The target was a carrier domain-containing protein from Pseudomonas, possibly a single domain of it: MSGFMSDDLECQVIQVLSGYLRVDRRTIKSDSRLVEDLCVDSVGVVEIVISINEAFGIDLPDADVTAWRTVGDICCLVRKCKWG

The starting binder was a nanobody, numbered sequentially along its chain: QVQLVESGGGMVQPGGSLRLSCAASGFTSSDSSSHWVRRAPGKGPEWVSTIEDDGGTIYYADSVKGRFTISRDNAKNTLYLQMNSLKPEDTALYYCAKAEIIEDEGGYGGLYWGQGTQVTVSS

This is the structural model for those sequences.
Amino acid sequence: MSGFMSDDLECQVIQVLSGYLRVDRRTIKSDSRLVEDLCVDSVGVVEIVISINEAFGIDLPDADVTAWRTVGDICCLVRKCKWG
Amino acid sequence: QVQLVESGGGMVQPGGSLRLSCAASGFTSSDSSSHWVRRAPGKGPEWVSTIEDDGGTIYYADSVKGRFTISRDNAKNTLYLQMNSLKPEDTALYYCAKAEIIEDEGGYGGLYWGQGTQVTVSS
Repeated sequence: MSGFMSDDLECQVIQVLSGYLRVDRRTIKSDSRLVEDLCVDSVGVVEIVISINEAFGIDLPDADVTAWRTVGDICCLVRKCKWG
Repeated sequence: QVQLVESGGGMVQPGGSLRLSCAASGFTSSDSSSHWVRRAPGKGPEWVSTIEDDGGTIYYADSVKGRFTISRDNAKNTLYLQMNSLKPEDTALYYCAKAEIIEDEGGYGGLYWGQGTQVTVSS
């Protein structure tokens, strides 16, 4: 029922995260914190980057990977890579 | 400028051994975790092993436990992967990666990748 392209991108990111984390996608929100809420550790960060690159057909640049704190931060970086 | 350069790949028969190296330069902080990731032909990337910045906290994928050993030489800023008892399914392009840790924010700073080194295990 979402009406925007950014909502579609966020849903796709959440789908990838729910698959990796093996949790119901409804528990993951844009403001969910990777460490505090989703318990992602350093191994998890690496695997999430891998999964995102595969799912969106992108190559997240080393120099532009900023501090990922929330799911929304991932979405912003994916948008940057798709538009740039 | 941050750089990671892998080396030590090659061709080897099943049961053989290789030691991969990853030379790191341009990092200003020692607060980073170090990782090996591999991509087999026709497959997606697979995490292999991690050593945390303290050098004592180490993780392995189940598929490599007991056969692979990750280590780090901080004086040389070099990461190693000793691979023993190699199998054909270990054939892959092996990348090193470093993830910077932001302690006060509970997040991760940068994630940097090398170019990869090819390992081929075949009879």

All structures and effects on binding described here were computed predictions, and none was tested by experiment.

In round 1, leucine gave way to a charged residue in the binder's CDR3, with arginine in place of Leu111. This was expected to reduce affinity. The leucine had rested against the target's Val49, whereas the arginine variant could not be placed reliably on the target. A charged side chain probably suited this hydrophobic helix surface poorly. The starting binder remained the parent sequence, the design on which the next change was made.

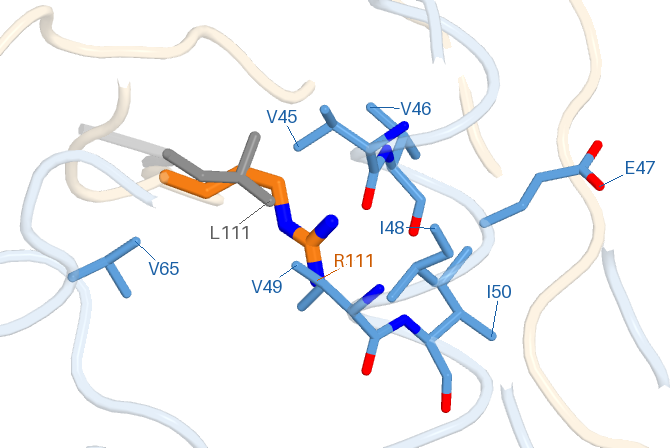
Arginine (orange) in place of Leu111 (gray), overlaid on the earlier pose, with target residues including Val46, Val49 and Val65 in blue. Each close-up shows one of several predicted models, with close polar atoms joined by dashes; the text goes by what most predictions agree on, which may be fewer bonds.

Round 2 put leucine in place of Gly109 in CDR3, a change expected to enhance affinity. The glycine had only grazed target Val65, Thr66 and Ala67, while the leucine packed against target Leu34, Val45 and Trp68. It appeared to fill a hydrophobic space that glycine, with no side chain, left empty. Elsewhere, binder Ser33 gained packing and a hydrogen bond at target Ser42, although binder Glu52 and Glu105 lost hydrogen bonds. The variant became the parent sequence.

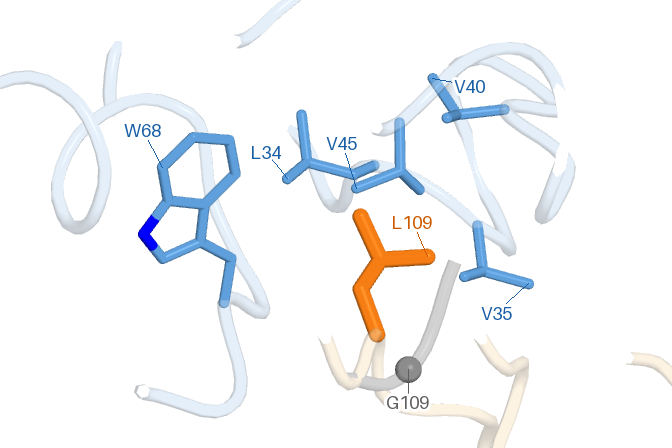
Leucine in place of Gly109, shown in the new pose with target Leu34, Val35, Val40, Val45 and Trp68.

With tyrosine in place of Ser33 in CDR1, round 3 was expected to reduce affinity. The serine had sat against target Ser42 and hydrogen-bonded to both its backbone and its side chain. Tyrosine kept no consistent contact, and binder Thr50 and Glu52 came away from target Val43. Although tyrosine also carries a hydroxyl, its ring was probably too large for so close an approach.

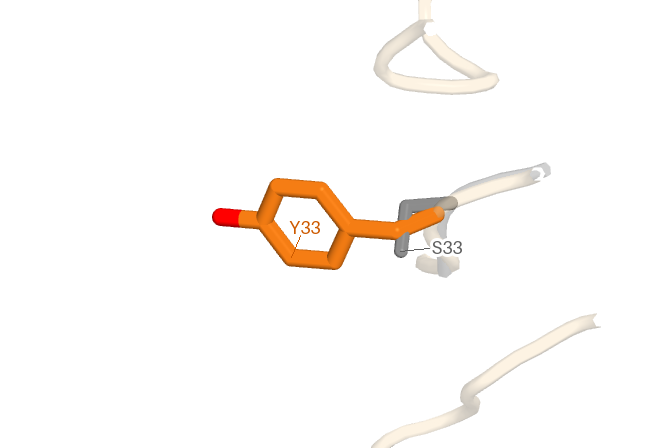
Tyrosine in place of Ser33, shown in the new pose, with no target residue near enough to draw.

Round 4 tried alanine in place of Leu109, and the expected effect was reduced affinity. Packing against target Leu34, Val45 and Trp68 was replaced by a faint touch on target Thr66. Together with round 2, this suggested that the position needed enough hydrophobic length to reach those residues, which a methyl group lacked.

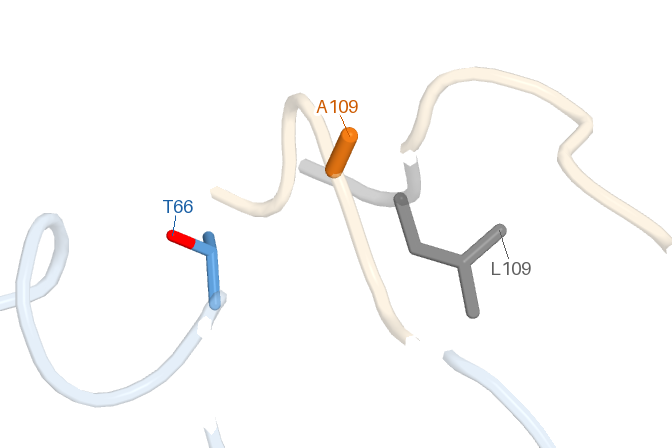
Alanine in place of Leu109, shown in the new pose beside target Thr66.

Round 5 combined isoleucine in place of Ser33 with phenylalanine in place of Ile101 in CDR3. The pair was expected to reduce affinity greatly. In the parent sequence, Ser33 had hydrogen-bonded to target Ser42, and Ile101 had lain against target Val35, Asp41 and Ser42. The variant had no dependable binding arrangement. Enlarging both side chains may have crowded the same target loop, but their effects could not be separated.

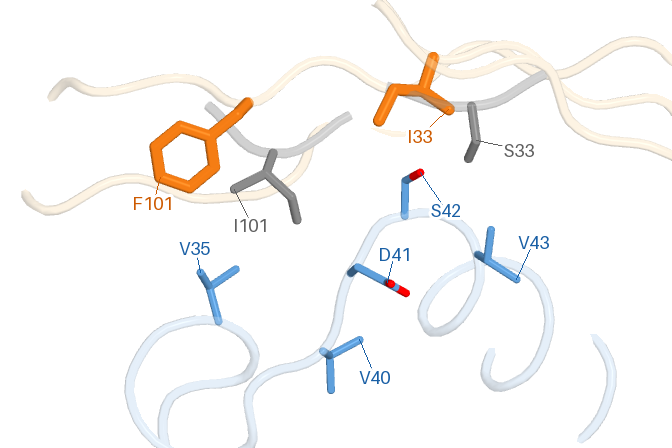
Isoleucine in place of Ser33 and phenylalanine in place of Ile101, with target Val35, Asp41, Ser42 and Val43.

In round 6, serine in place of His35 in CDR1 and lysine in place of Glu105 in CDR3 were expected to leave affinity about the same. Serine touched target Val46 as histidine had, and lysine, like glutamate, only brushed target Arg69. The charge reversal may have mattered little because Glu105 formed no salt bridge in this parent sequence. Neither change was kept.

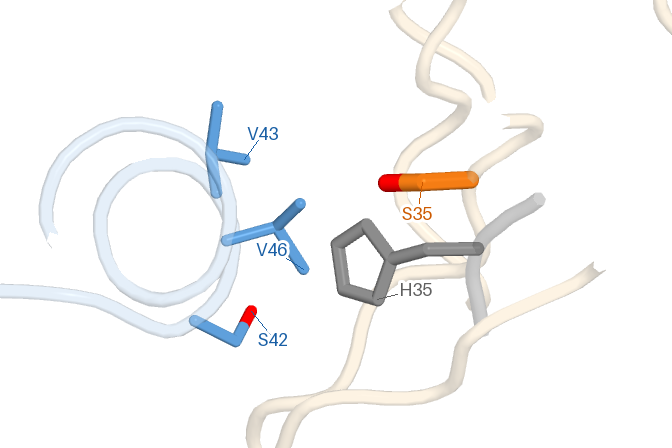
Serine in place of His35, with target Ser42, Val43 and Val46.

Round 7 introduced tyrosine in place of Leu109 and aspartate in place of Leu111, which together were expected to reduce affinity sharply. Leu109 had contacted target Leu34, Val45 and Trp68, and Leu111 had contacted target Val45 and Val49. No convincing complex emerged once they were replaced. A bulkier ring and a negative charge could each have disturbed this hydrophobic packing, and this round alone did not distinguish them.

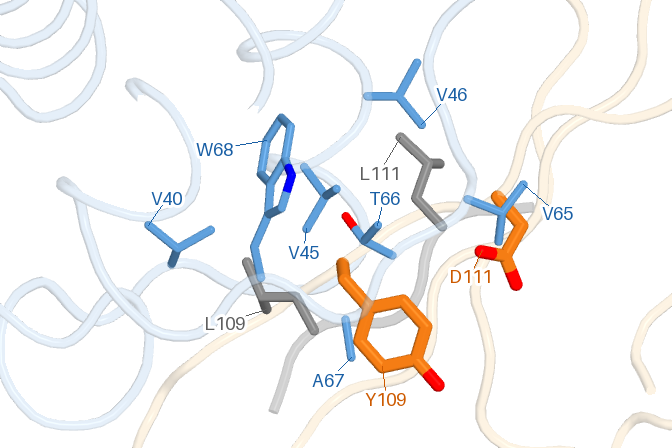
Tyrosine in place of Leu109 and aspartate in place of Leu111, overlaid on the earlier pose near target Val45, Val46, Val65 and Trp68.

Round 8 tested aspartate in place of Leu111 alone, and this too was expected to reduce affinity sharply. Without the leucine against target Val45 and Val49, the binder again found no reliable position, plausibly because a carboxylate is costly to bury among valines. The aspartate was therefore enough to account for a loss like that of round 7, leaving the tyrosine's effect unknown.

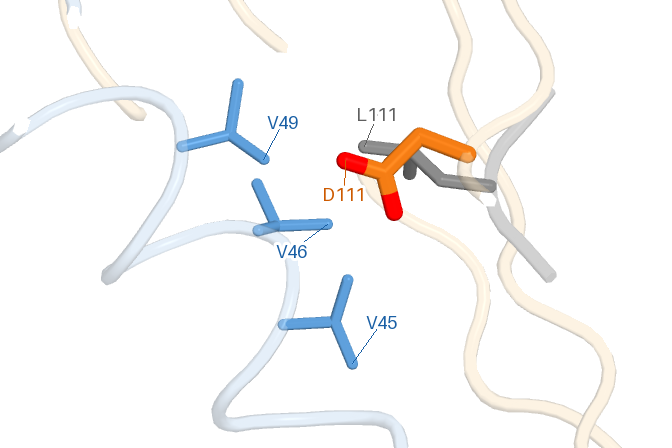
Aspartate in place of Leu111, overlaid on the earlier pose with target Val45, Val46 and Val49.

For round 9, valine in place of His35 and isoleucine in place of Glu52 in CDR2 left expected affinity essentially unchanged. The new side chains met target Val46 and Val43 respectively, just as the old ones had. Binder Leu111 gained a backbone hydrogen bond to target Val65, while binder Ser33 lost its bond to the backbone of target Ser42. The added hydrophobicity brought no evident net benefit, and the parent sequence stood.

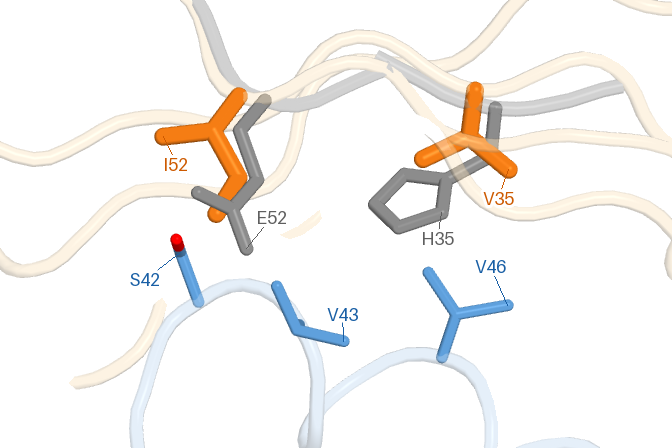
Valine in place of His35 and isoleucine in place of Glu52, with target Ser42, Val43 and Val46.

Round 10 put glutamine in place of Asp31 in CDR1, with little effect expected on affinity. The aspartate's hydrogen bond to target Ser42 disappeared, and glutamine found no lasting partner. Either that bond was dispensable or gains elsewhere offset it, such as binder Tyr108 settling against target Ala67 and Trp68. The change was not carried forward.

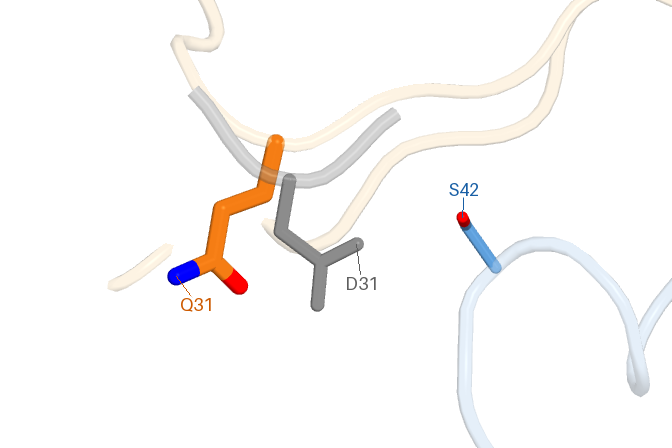
Glutamine in place of Asp31, with target Ser42.

In round 11, tyrosine in place of Ala99 and leucine in place of Tyr112, both in CDR3, were expected to reduce affinity substantially. Ala99 had fitted against target Ser42 and Val45, whereas Tyr112 had made no persistent contact. The variant's placement on the target was uncertain. A large ring in the alanine's small space was a plausible cause, though a contribution from position 112 could not be excluded.

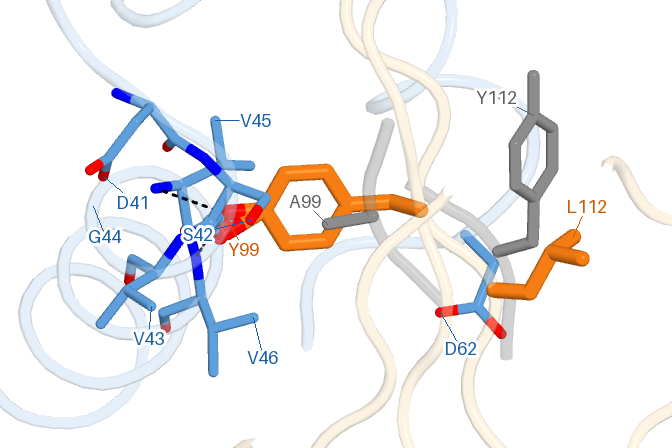
Tyrosine in place of Ala99 and leucine in place of Tyr112, with target residues including Ser42, Val45 and Asp62.

Round 12 paired aspartate in place of Tyr108 with tryptophan in place of Leu109, and was expected to reduce affinity. Tyr108 had leaned on target Arg69, and Leu109 on target Leu34, Val45 and Trp68. Aspartate might in principle pair with the arginine, but no trustworthy complex was obtained. Tryptophan may have been too bulky for the leucine's site, or the tyrosine's packing may have been missed.

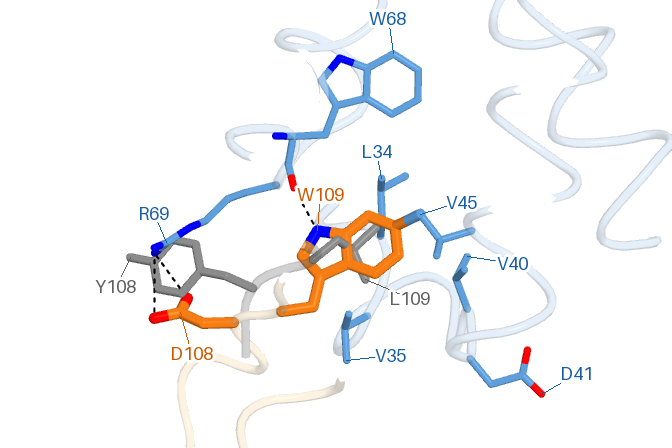
Aspartate in place of Tyr108 and tryptophan in place of Leu109, with target Leu34, Val45, Trp68 and Arg69.

Proline in place of Gly107 in CDR3, the change in round 13, was expected to enhance affinity. Where glycine had scarcely reached target Val35 and Glu36, the proline ring packed against them. Binder Asp104, Glu105 and Gly106 also gained backbone hydrogen bonds to target Arg69. Proline restricts backbone motion, so it may have held the loop in a shape suited to these contacts. Binder Leu109 and Leu111 lost their packing on target Trp68 and Val45 respectively, but the variant became the parent sequence.

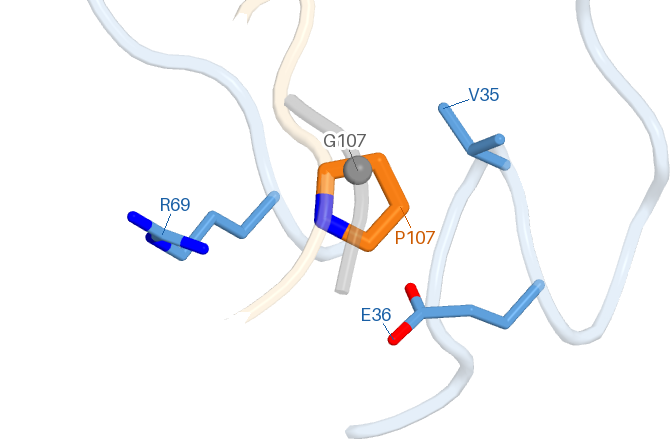
Proline in place of Gly107, with target Val35, Glu36 and Arg69.

Round 14 put lysine in place of Leu111, which was expected to reduce affinity severely. In this parent sequence the leucine lay among target Val46, Val49 and Val65, with a backbone-to-backbone hydrogen bond to Val65. The lysine variant had no well-defined binding mode. Its long hydrocarbon stem apparently could not compensate for the charged tip, in keeping with the arginine and aspartate results.

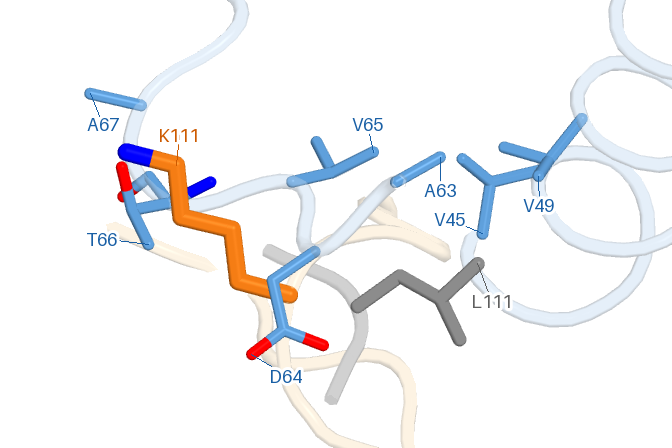
Lysine in place of Leu111, overlaid on the earlier pose near target Val45, Val49, Asp64 and Val65.

In round 15, asparagine in place of Leu111 was expected to reduce affinity. Asparagine still touched target Val65, but lost the backbone hydrogen bond and the contacts with target Val46 and Val49. The binder's framework residues Tyr95 and Trp113 also parted from target Pro61 and Leu60 respectively. Since asparagine is neutral and roughly leucine's size, the site seemed to need hydrophobic character as well as an absence of charge.

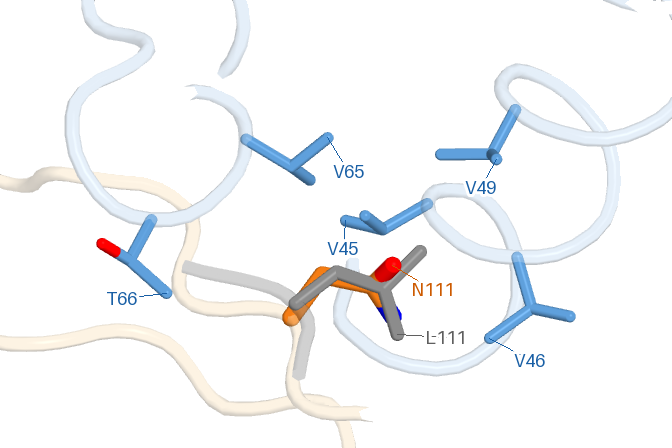
Asparagine in place of Leu111, with target Val45, Val46, Val49, Val65 and Thr66.

Round 16 brought histidine in place of Glu105 and alanine in place of Gly110, a combination expected to enhance affinity. Histidine kept the backbone hydrogen bond to target Arg69, which needs no particular side chain. Gly110 had only skimmed target Val65, whereas alanine packed against target Thr66. That new contact was a possible explanation, but neither change was tested alone. Both entered the parent sequence.

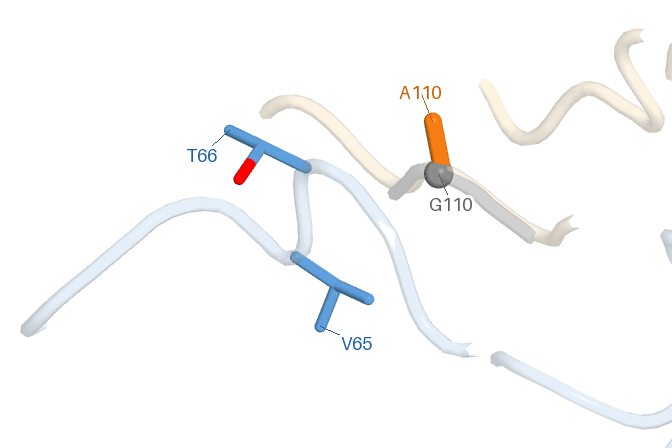
Alanine in place of Gly110, with target Val65 and Thr66.

With proline in place of Tyr108 and valine in place of Tyr112, round 17 was expected to reduce affinity greatly. Tyr108 had covered target Thr66, Ala67 and Arg69, while proline met target Val35 and Arg69. Valine did not maintain Tyr112's contact with target Asp64. The binder shifted, losing framework contacts with target Leu60 and Pro61. One or both aromatic rings may have helped set its orientation.

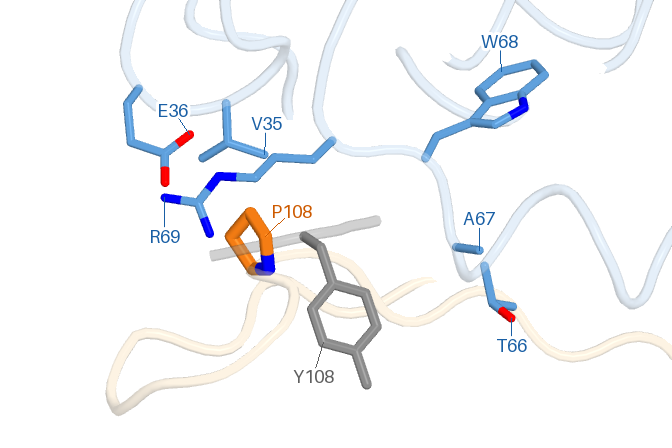
Proline in place of Tyr108, with target residues including Val35, Thr66, Ala67 and Arg69.

Round 18 tried valine in place of Ala99, and this was expected to reduce affinity. Valine kept the contact with target Ser42 and added target Val45. However, binder Val37 left target Ile50, binder Pro45 moved from target Leu60 to Ile50, and binder Tyr95 left target Pro61. The branched side chain may have gained local packing at the price of unseating the framework.

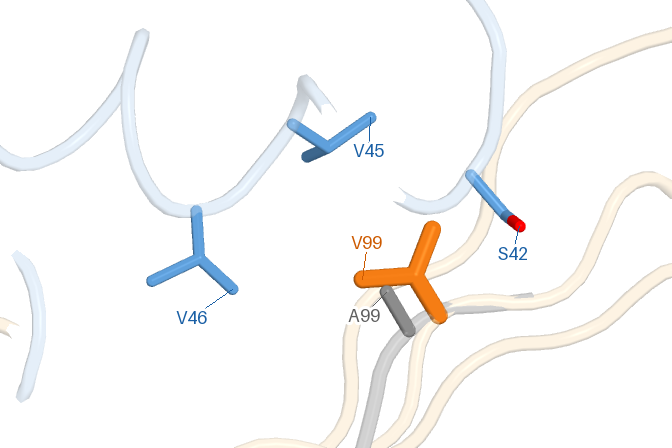
Valine in place of Ala99, with target Ser42, Val45 and Val46.

In round 19, methionine in place of Ser33 was expected to reduce affinity by a large margin. Methionine lay against target Val43 and gave up serine's hydrogen bonds and packing at target Ser42. In CDR3, Ile101 lost contact with target Asp41, and Tyr108 and Ala110 with target Thr66. As with tyrosine, a larger side chain here probably kept the binder from seating closely.

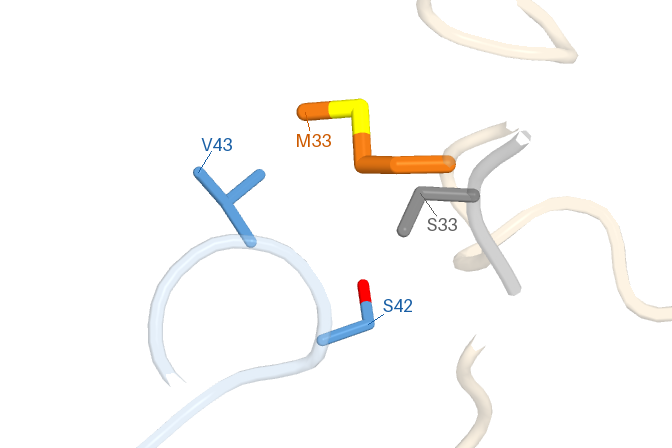
Methionine in place of Ser33, with target Ser42 and Val43.

The best design overall came from round 16 and was expected to have greatly enhanced affinity over the starting binder. It carried histidine in place of Glu105, proline in place of Gly107, leucine in place of Gly109 and alanine in place of Gly110.

Its sequence was: QVQLVESGGGMVQPGGSLRLSCAASGFTSSDSSSHWVRRAPGKGPEWVSTIEDDGGTIYYADSVKGRFTISRDNAKNTLYLQMNSLKPEDTALYYCAKAEIIEDHGPYLALYWGQGTQVTVSS

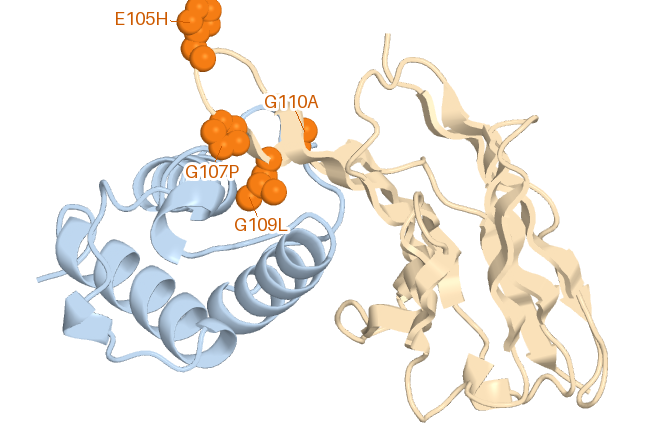
The whole final complex, with the target pale blue, the binder pale orange and the side chains that differ from the start as orange spheres.

The predictions favored a binder whose CDR3 laid medium-sized hydrophobic side chains on the target's valine-rich surface. Binder Leu109 met target Leu34, Val35, Val40 and Val45, and binder Leu111 met target Val46, Val49 and Val65, while their backbones hydrogen-bonded to target Trp68 and Val65 respectively. Proline was favored at binder position 107, against target Val35 and Glu36, as was the pair His105 and Ala110. Near target Ser42 the preference was for small residues, with a hydrogen-bonding serine at binder position 33 and alanine at 99. Binder positions 31, 35 and 52 tolerated the changes tried, without predicted gain.

The predictions disfavored charged or polar side chains at binder position 111, glycine or alanine at 109, and added bulk at 33 or 99. They also supported keeping binder Ile101, Tyr108 and Tyr112 and avoiding aromatic rings at 109, although that evidence came only from paired changes.